# Tuning a nanobody against a PqqD family protein

The target was a PqqD family protein from Myxococcia: MSSLKQNSSVHFRNFDEHLILLDPNNALLHQLNEVGARIWELCDGQHTANEIANTLAQEYDVSVEQAREDLEQFTTQLKAKNLVTVGSSATT

The starting binder was a 116-residue nanobody (VHH): QVQLVESGGGLVQPGGRLRLSCAASGFPISRHDMQWYRQSPGTERELVAAIDGRTGSTDYGDSVKGRFTISRDNAKTTVYLEMNSLKPEDTATYYCSADVDGFIYWGRGTQVTVSS

Here is the predicted structure of the unmutated complex.
């Protein structure tokens, strides 16, 4: 089982009503929407994709299938931008 | 790769009109929310107009309602801002933005200056 973890070199903070990620390798800023910011928070190295999708489905009152699709689209972008690393589930 | 490129800005007299274009690439605009923002020096960016990607519903900032119109051409992957009855307070850098797969993308902006 693999999990996603925020790349430790990436800084982030809230600015206005959006979460801003700073990639120090290329000095790019990435602005996340509300769902993206929530997924980012859950990329703590201790959640599998299934666990994140279940959390999103519950929090946003959508099907697990829709949450998994949205999650896959977003995490594909996170990996492509080197904003997360892939690791094993840390617990249990 | 998502890109947004604004064009159509310029200098115009009060009461004039301009049409801004935002050429989008790397995603289908028909399923993603698109917006126009503007920013004057010393202020935060303010929402000017928005178009819902799925429904095509539009929304506008109070200061531009009735004067500006957002529209899109899905085949050209382009969003427009028609600006009529321009006022000096409309002077700003206008930015196109898109909400794509959890990210918000911005263009570089185009300058609109309304001056007599």
């Amino acid at each position: 089982m693999s999990s996603l973890k925020q790349n430790s070199s990436v800084h982030f903070r809230n600015f206005d009503e959006h979460l801003i990620l700073l990639d120090p390798n290329n000095a790019l800023l990435h602005q996340l929407n509300e769902v993206g910011a929530r997924i980012w928070e859950l990329c703590d190295g201790q959640h599998t994709a299934n666990e994140i999708a279940n959390t999103l489905a519950q929090e946003y009152d959508v099907s697990v299938e829709q949450a998994r699709e949205d999650l896959e689209q977003f995490t594909t972008q996170l990996k492509a931008k080197n904003l997360v690393t892939v690791g094993s589930s840390a617990t249990t | 790769q998502v890109q947004l490129v604004e064009s159509g800005g310029g200098l115009v007299q009060p009461g004039g009109r301009l049409r801004l274009s935002c050429a989008a690439s790397g995603f289908p605009i028909s399923r993603h929310d698109m917006q126009w923002y503007r920013q004057s020096p010393g202020t935060e960016r303010e929402l000017v107009a928005a178009i819902d990607g799925r429904t095509g519903s539009t929304d506008y900032g109070d200061s531009v309602k009735g004067r500006f119109t957002i529209s899109r051409d899905n085949a050209k992957t382009t969003v427009y801002l028609e600006m009529n009855s321009l006022k000096p307070e409309d002077t700003a850098t206008y930015y196109c933005s898109a909400d794509v797969d959890g990210f918000i993308y911005w263009g570089r902006g185009t300058q609109v200056t309304v001056s007599s």

Residues are numbered sequentially along each chain, without an antibody numbering scheme. All structures and binding changes described here were predicted by computation, not observed in experiments.

The site spanned target strands and helices, which the binder approached mainly through CDR3, its third hypervariable loop. Binder Gly102 and Ile104 made backbone-to-backbone hydrogen bonds with target Asn33 and Gln31, respectively. Between them, binder Phe103 lay against target His30, Leu32, Phe74, Gln77, Leu78, Lys81 and Leu83. Binder Asp99 hydrogen-bonded to target Asn33, and the binder's framework residue Trp106 to target Gln31.

## Round 1: G102L + I104T + Y105A

In this binder, G102L + I104T + Y105A reduced predicted binding. The mutations altered both CDR3 residues that paired with the target backbone, along with Tyr105, which only grazed target Gln77 and Lys81. The variant could not be placed reliably on the target, and no single mutation could be blamed. The starting design remained the running best.

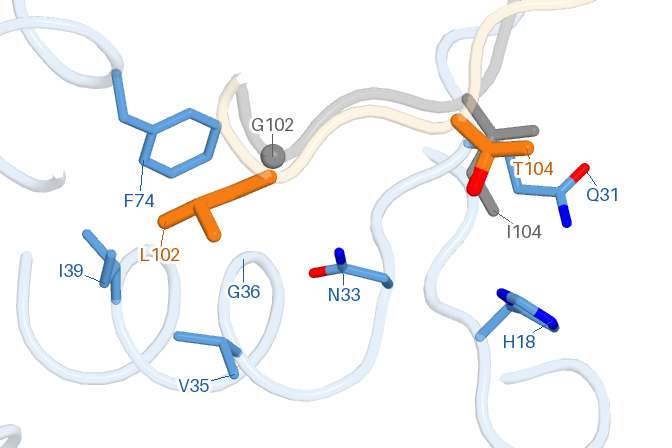
G102L and I104T are shown near target Gln31, Asn33 and Phe74, with old side chains gray, new ones orange and target residues blue. Throughout, dashed lines are the polar contacts of just the one model drawn; only those that persist from model to model count as bonds in the text.

## Round 2: G102Y

Think of G102Y as an upgrade to predicted binding. Glycine had offered only its backbone hydrogen bond to target Asn33. Tyrosine kept that bond and added packing against target Asn33, Val35, Gly36, Ile39, Asp70 and Phe74. Its ring probably filled a largely nonpolar pocket among these residues, shielding their surfaces from water. G102Y was carried forward.

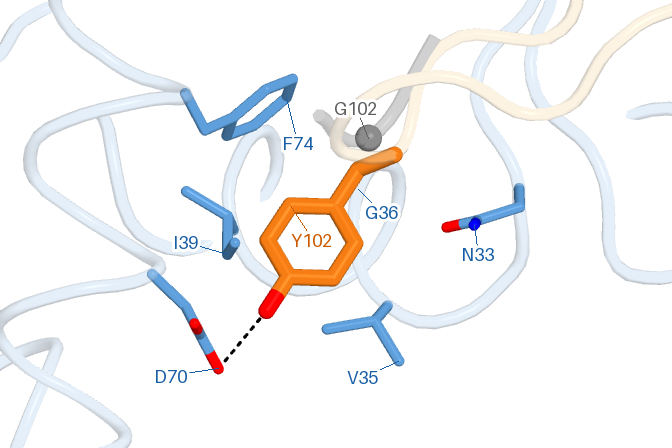
G102Y is shown with target Asn33, Val35, Gly36, Ile39, Asp70 and Phe74.

## Round 3: Y105P

Variant Y105P was annotated as affinity-lowering in the prediction. Binder Tyr105 had no lasting target contact, so lost packing did not explain the result, and the variant had no dependable bound structure. Proline restricts the backbone and lacks an amide hydrogen, so it may have distorted the adjoining binding segment. Tyr105 stayed.

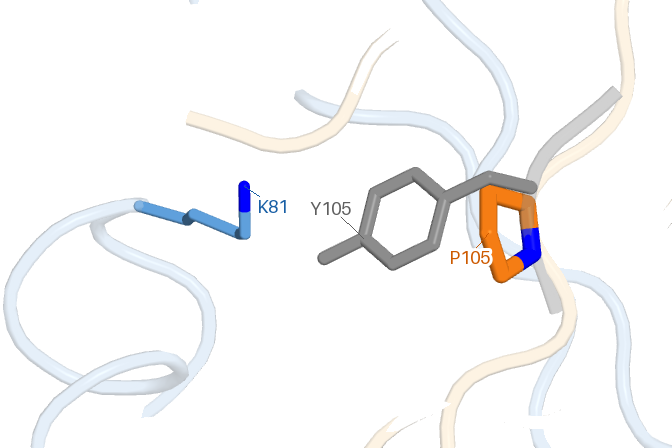
Y105P is shown near target Lys81.

## Round 4: Y102V + F103W + I104L

As a result of Y102V + F103W + I104L, much predicted affinity was lost. These mutations replaced the binder's central packing residues all at once, including the ring against target Val35, Gly36 and Ile39. With no trustworthy placement for the variant, their effects could not be separated. None was kept.

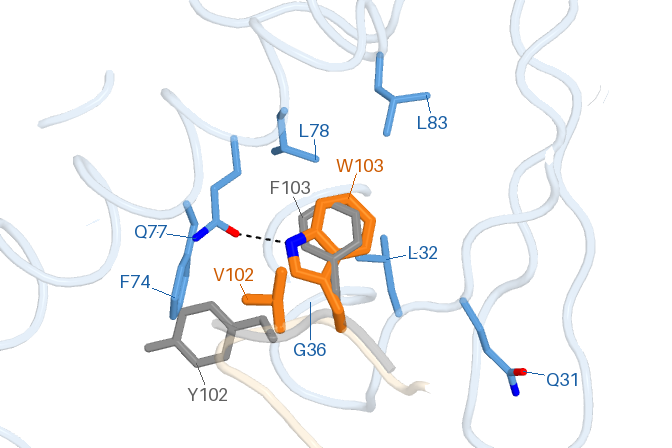
Y102V and F103W are shown with target Leu32, Gly36, Phe74 and Gln77.

## Round 5: D101Y + Y102G + I104Q

The D101Y + Y102G + I104Q variant was compared with the running best, and its predicted binding was judged worse. It removed the ring at binder position 102 and made position 104 polar, while enlarging a residue that had only brushed target Gln73 and Phe74. Lost nonpolar packing was a plausible cause, but the new complex was too uncertain to interpret. The variant was dropped.

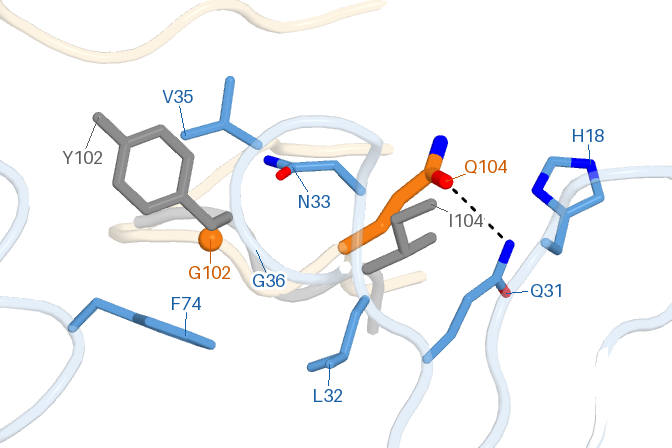
Y102G and I104Q are shown with target His18, Gln31, Asn33 and Val35.

## Round 6: D101A

Within the binder, the D101A change left predicted affinity about the same. Binder Asp101 had made only glancing contact with target Gln73 and Phe74, and alanine packed against Gln73. The carboxylate apparently offered little net benefit, yet removing it was not enough to help. The running best was unchanged.

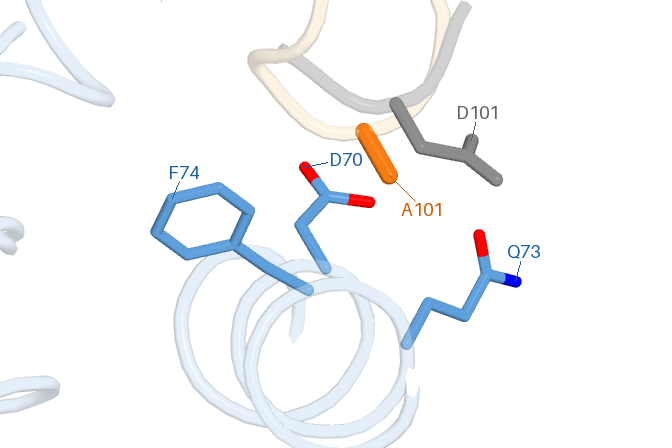
D101A is shown with target Asp70, Gln73 and Phe74.

## Round 7: I104Q

In this binder, I104Q sharply reduced predicted binding. Binder Ile104 had rested against target His18, Gln31, Leu32 and Asn33, whereas the glutamine variant found no convincing position. Isoleucine is beta-branched, meaning that it forks next to the backbone, which favors an extended strand. Flexible, polar glutamine may have supported the pairing with target Gln31 less well.

The contacts did not explain why this mutation fared worse alone than in round 5. Ile104 stayed.

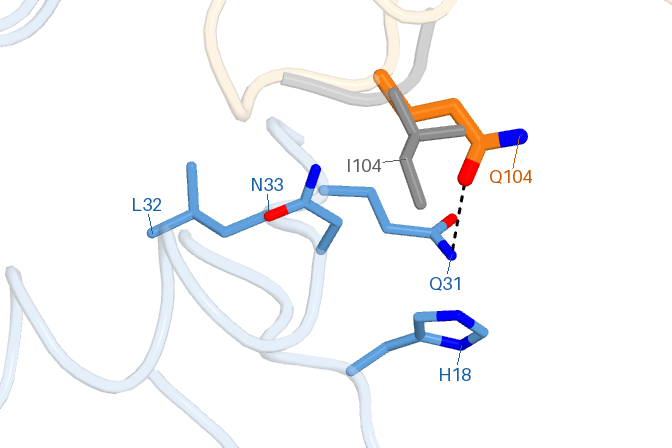
I104Q is shown with target His18, Gln31, Leu32 and Asn33.

## Round 8: D101I

Think of D101I as an upgrade to modelled binding. Where aspartate had skimmed the target helix, isoleucine packed against its Asp70, Gln73 and Phe74. Binder Tyr102 lost its packing on target Asn33 but kept the backbone bond. Since alanine had also removed the charge without helping, the gain probably came from the larger nonpolar side chain. D101I joined G102Y in the running best.

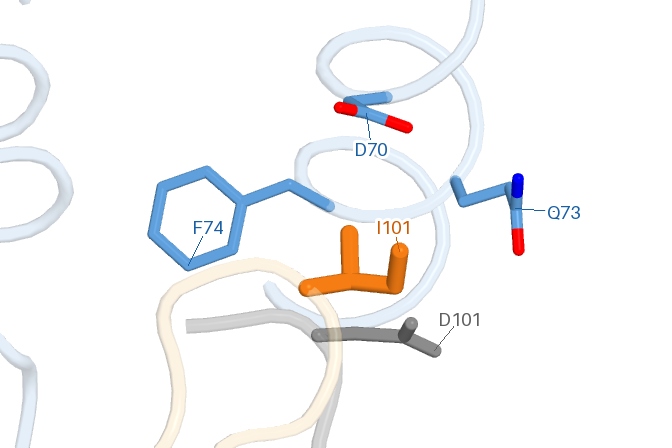
D101I is shown with target Asp70, Gln73 and Phe74.

## Round 9: Y102A

Variant Y102A was predicted to be strongly affinity-lowering. Alanine preserved the backbone bond to target Asn33 and still touched Phe74, but no longer reached Val35, Gly36, Ile39 or Asp70. Binder Ile101 also lost contact with target Asp70, while binder Phe103 gained target Leu83. A methyl group was probably too small for the pocket, and Tyr102 was retained.

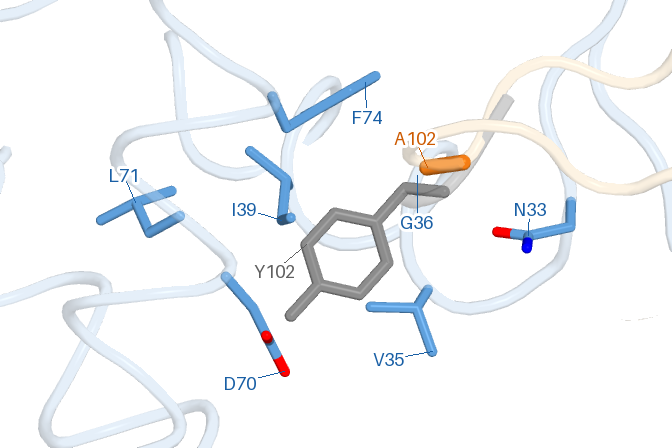
Y102A is shown with target Val35, Gly36, Ile39, Asp70 and Phe74.

## Round 10: Y102I

As a result of Y102I, computed affinity fell steeply. The tyrosine's packing gave way to a complex that could not be modelled with confidence. Nonpolar character alone thus seemed insufficient at binder position 102: a branched side chain may fit poorly where a flat ring had lain against target Gly36. The mutation was discarded.

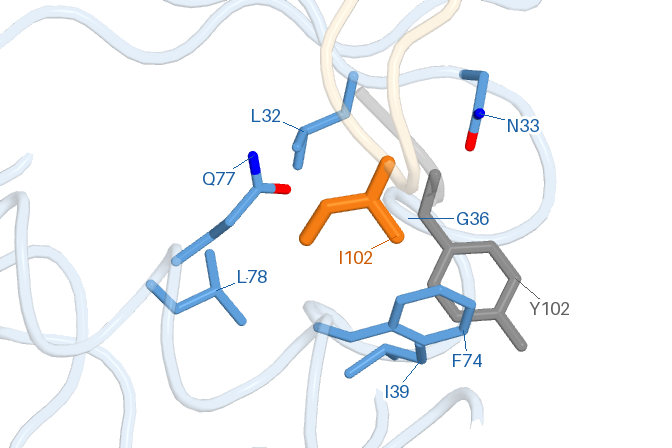
Y102I is shown with target Asn33, Gly36, Ile39 and Phe74.

## Round 11: Y102F

The Y102F variant was weighed against the running best, and its predicted binding was judged roughly equivalent. Phenylalanine reproduced the backbone bond to target Asn33 and the packing against Val35, Gly36, Ile39, Asp70 and Phe74. Because it differs from tyrosine only in lacking the hydroxyl, this comparison pointed to the ring as the useful part. The running best kept Tyr102.

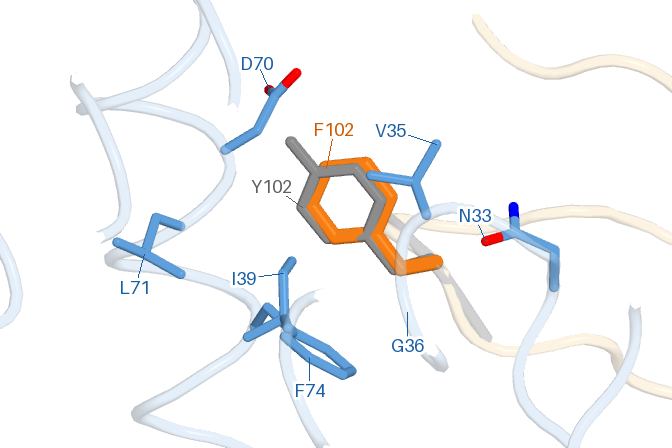
Y102F is shown with target Asn33, Val35, Gly36, Ile39 and Phe74.

## Round 12: F103V

Within the binder, the F103V change did not appreciably alter predicted affinity. In the running best, Phe103 had touched target Leu32, Phe74, Gln77 and Lys81. Valine touched target His30 and Phe74, and binder Asp99 gained packing against target Asn33. The new contacts may have offset the lost ones, so a ring appeared dispensable here. F103V was not carried forward.

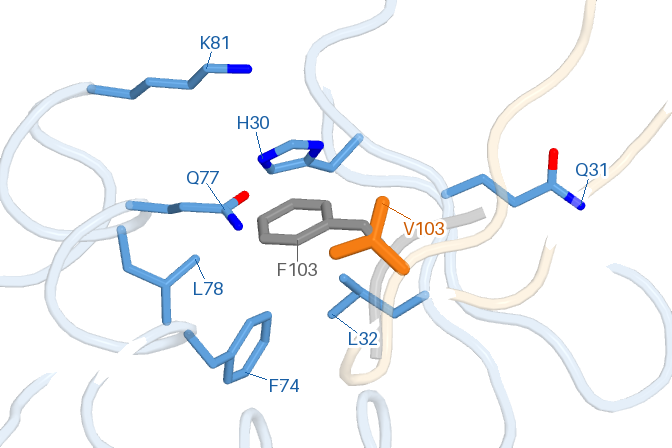
F103V is shown with target His30, Leu32, Phe74, Gln77 and Lys81.

## Round 13: I101V + Y102K + F103Y

In this binder, I101V + Y102K + F103Y greatly reduced predicted binding. No reliable arrangement emerged. Lysine was a likely contributor, since it put a charge where the ring had met target Val35, Ile39 and Phe74, and burying an unpaired charge is costly. Its effect was not isolated, however. The running best stood.

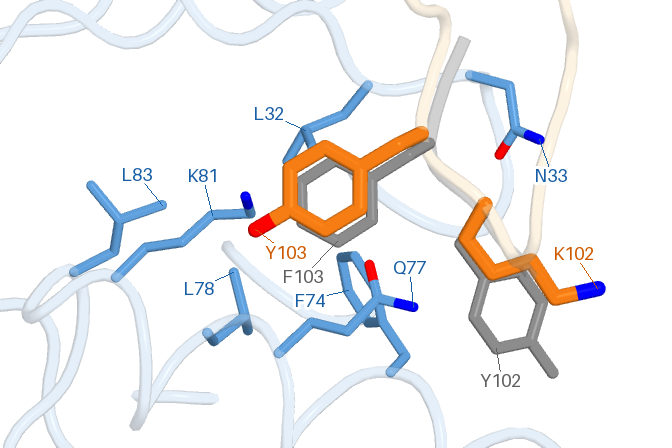
Y102K and F103Y are shown with target Leu32, Asn33, Phe74 and Gln77.

## Round 14: Y102G

Think of Y102G as a large downgrade to predicted binding. Returning to glycine kept the backbone bond with target Asn33 but removed all of this position's packing. As with alanine, the bond alone seemed unable to make up for a vacant pocket, even with binder Ile101 alongside. Tyr102 stayed.

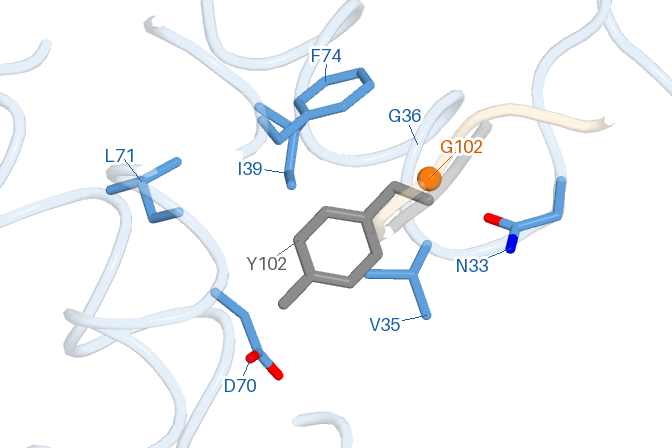
Y102G is shown with target Asn33, Val35, Ile39, Asp70 and Phe74.

## Round 15: Y102D + F103L + I104L

Variant Y102D + F103L + I104L was annotated as strongly affinity-lowering in the computation. Both binder rings that had met target Phe74 were gone, and the new contacts could not be established. Aspartate probably suited neither the nonpolar pocket nor the like charge of target Asp70, although either leucine could also have contributed. The variant was set aside.

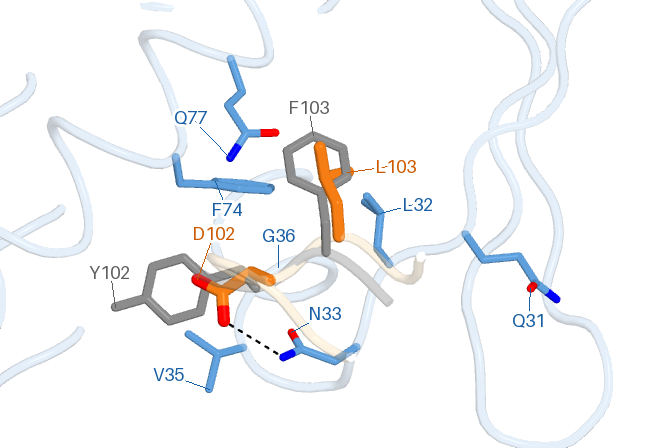
Y102D and F103L are shown with target Leu32, Val35, Gly36 and Phe74.

## Round 16: I29V + F103W + I104V

As a result of I29V + F103W + I104V, predicted affinity was gained. Binder Trp103 kept phenylalanine's contacts, added target His30 and Leu78, and hydrogen-bonded to target Gln77. Binder Val104 no longer touched target Leu32 but kept its other packing and the backbone bond to Gln31. Binder Ile101 gained a backbone hydrogen bond to target Asn33 and lost contact with Phe74. Binder position 29, in CDR1, had no persistent target contact before or after.

Tryptophan's broad ring offered a plausible explanation, but this round could not divide the credit. Its presence in round 4 as well showed how little a losing combination says about each member. All three mutations entered the running best.

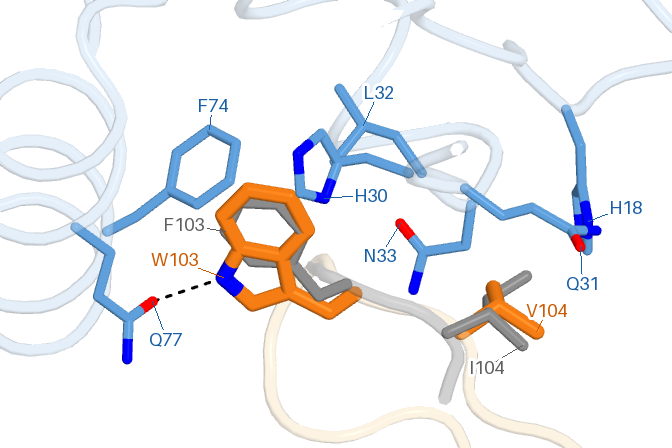
F103W and I104V are shown with target His18, His30, Gln31, Phe74 and Gln77.

## Round 17: W103Y

The W103Y variant was compared with the running best, and its modelled binding was judged worse. Tyrosine still met target His30, Leu32, Phe74 and Gln77, but lost Leu78, Lys81 and the hydrogen bond to Gln77. Binder Ile101 regained target Phe74 while losing its bond to Asn33. Since valine had matched phenylalanine earlier, tryptophan's particular reach and hydrogen bonding probably mattered more than size alone. Trp103 was kept.

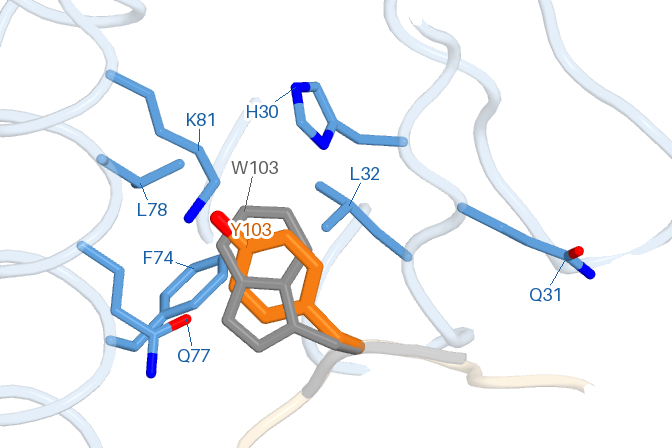
W103Y is shown with target His30, Phe74, Gln77, Leu78 and Lys81.

## Round 18: V104Q

Within the binder, the V104Q change decreased predicted affinity. Glutamine retained the packing against target His18, Gln31 and Asn33 and the backbone bond to Gln31, and even added a hydrogen bond to His18. The contacts therefore did not explain the loss. The cost of stripping water from a flexible amide and holding it still may have outweighed the new bond. Val104 stayed.

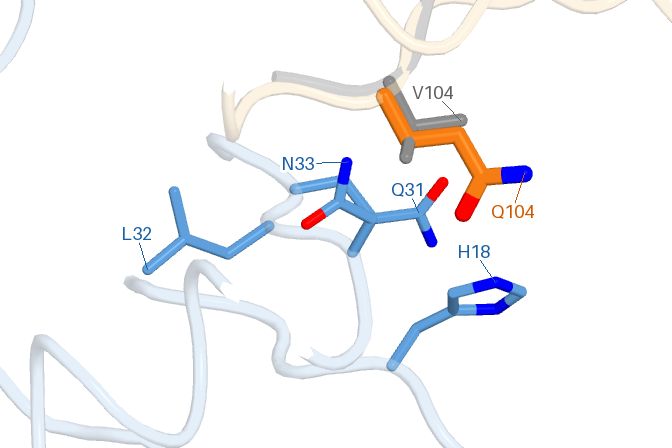
V104Q is shown with target His18, Gln31, Leu32 and Asn33.

## The final design

The best design overall came from round 16 and carried I29V + D101I + G102Y + F103W + I104V. It was predicted to bind far better than the start, with moderate confidence in the modelled interface.

Final sequence: QVQLVESGGGLVQPGGRLRLSCAASGFPVSRHDMQWYRQSPGTERELVAAIDGRTGSTDYGDSVKGRFTISRDNAKTTVYLEMNSLKPEDTATYYCSADVIYWVYWGRGTQVTVSS

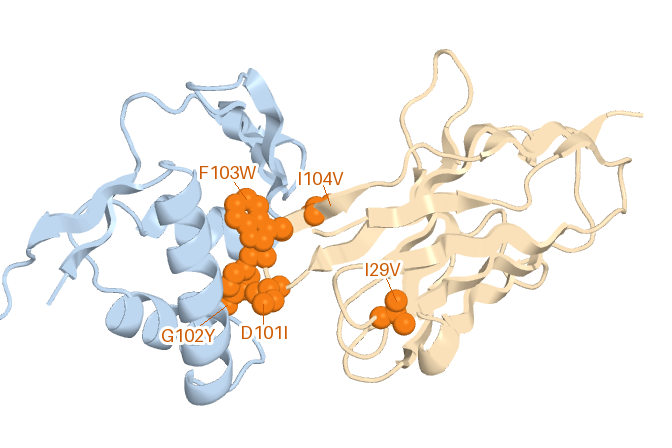
The whole final complex is shown with the target pale blue, the binder pale orange and side chains that differ from the start as orange spheres.

## What this target wants from a binder

The predictions favored an interface carried by binder positions 101 to 104, with backbone pairing to target Gln31 and Asn33 and flanking hydrogen bonds from binder Asp99 and Trp106.

At binder position 101, they favored a sizeable nonpolar side chain, isoleucine, against the target helix near Asp70. Position 102 called for a flat ring, tyrosine or phenylalanine, among target Val35, Gly36, Ile39 and Phe74. Position 103 was more tolerant, but did best with tryptophan, which spanned strand and helix and bonded to target Gln77. Position 104 suited a nonpolar, beta-branched residue, valine or isoleucine.

The predictions disfavored glycine, alanine or isoleucine at binder position 102, tyrosine in place of tryptophan at 103, glutamine at 104 and proline at 105. Charged residues at 102 also looked worth avoiding, although they were tried only alongside other mutations.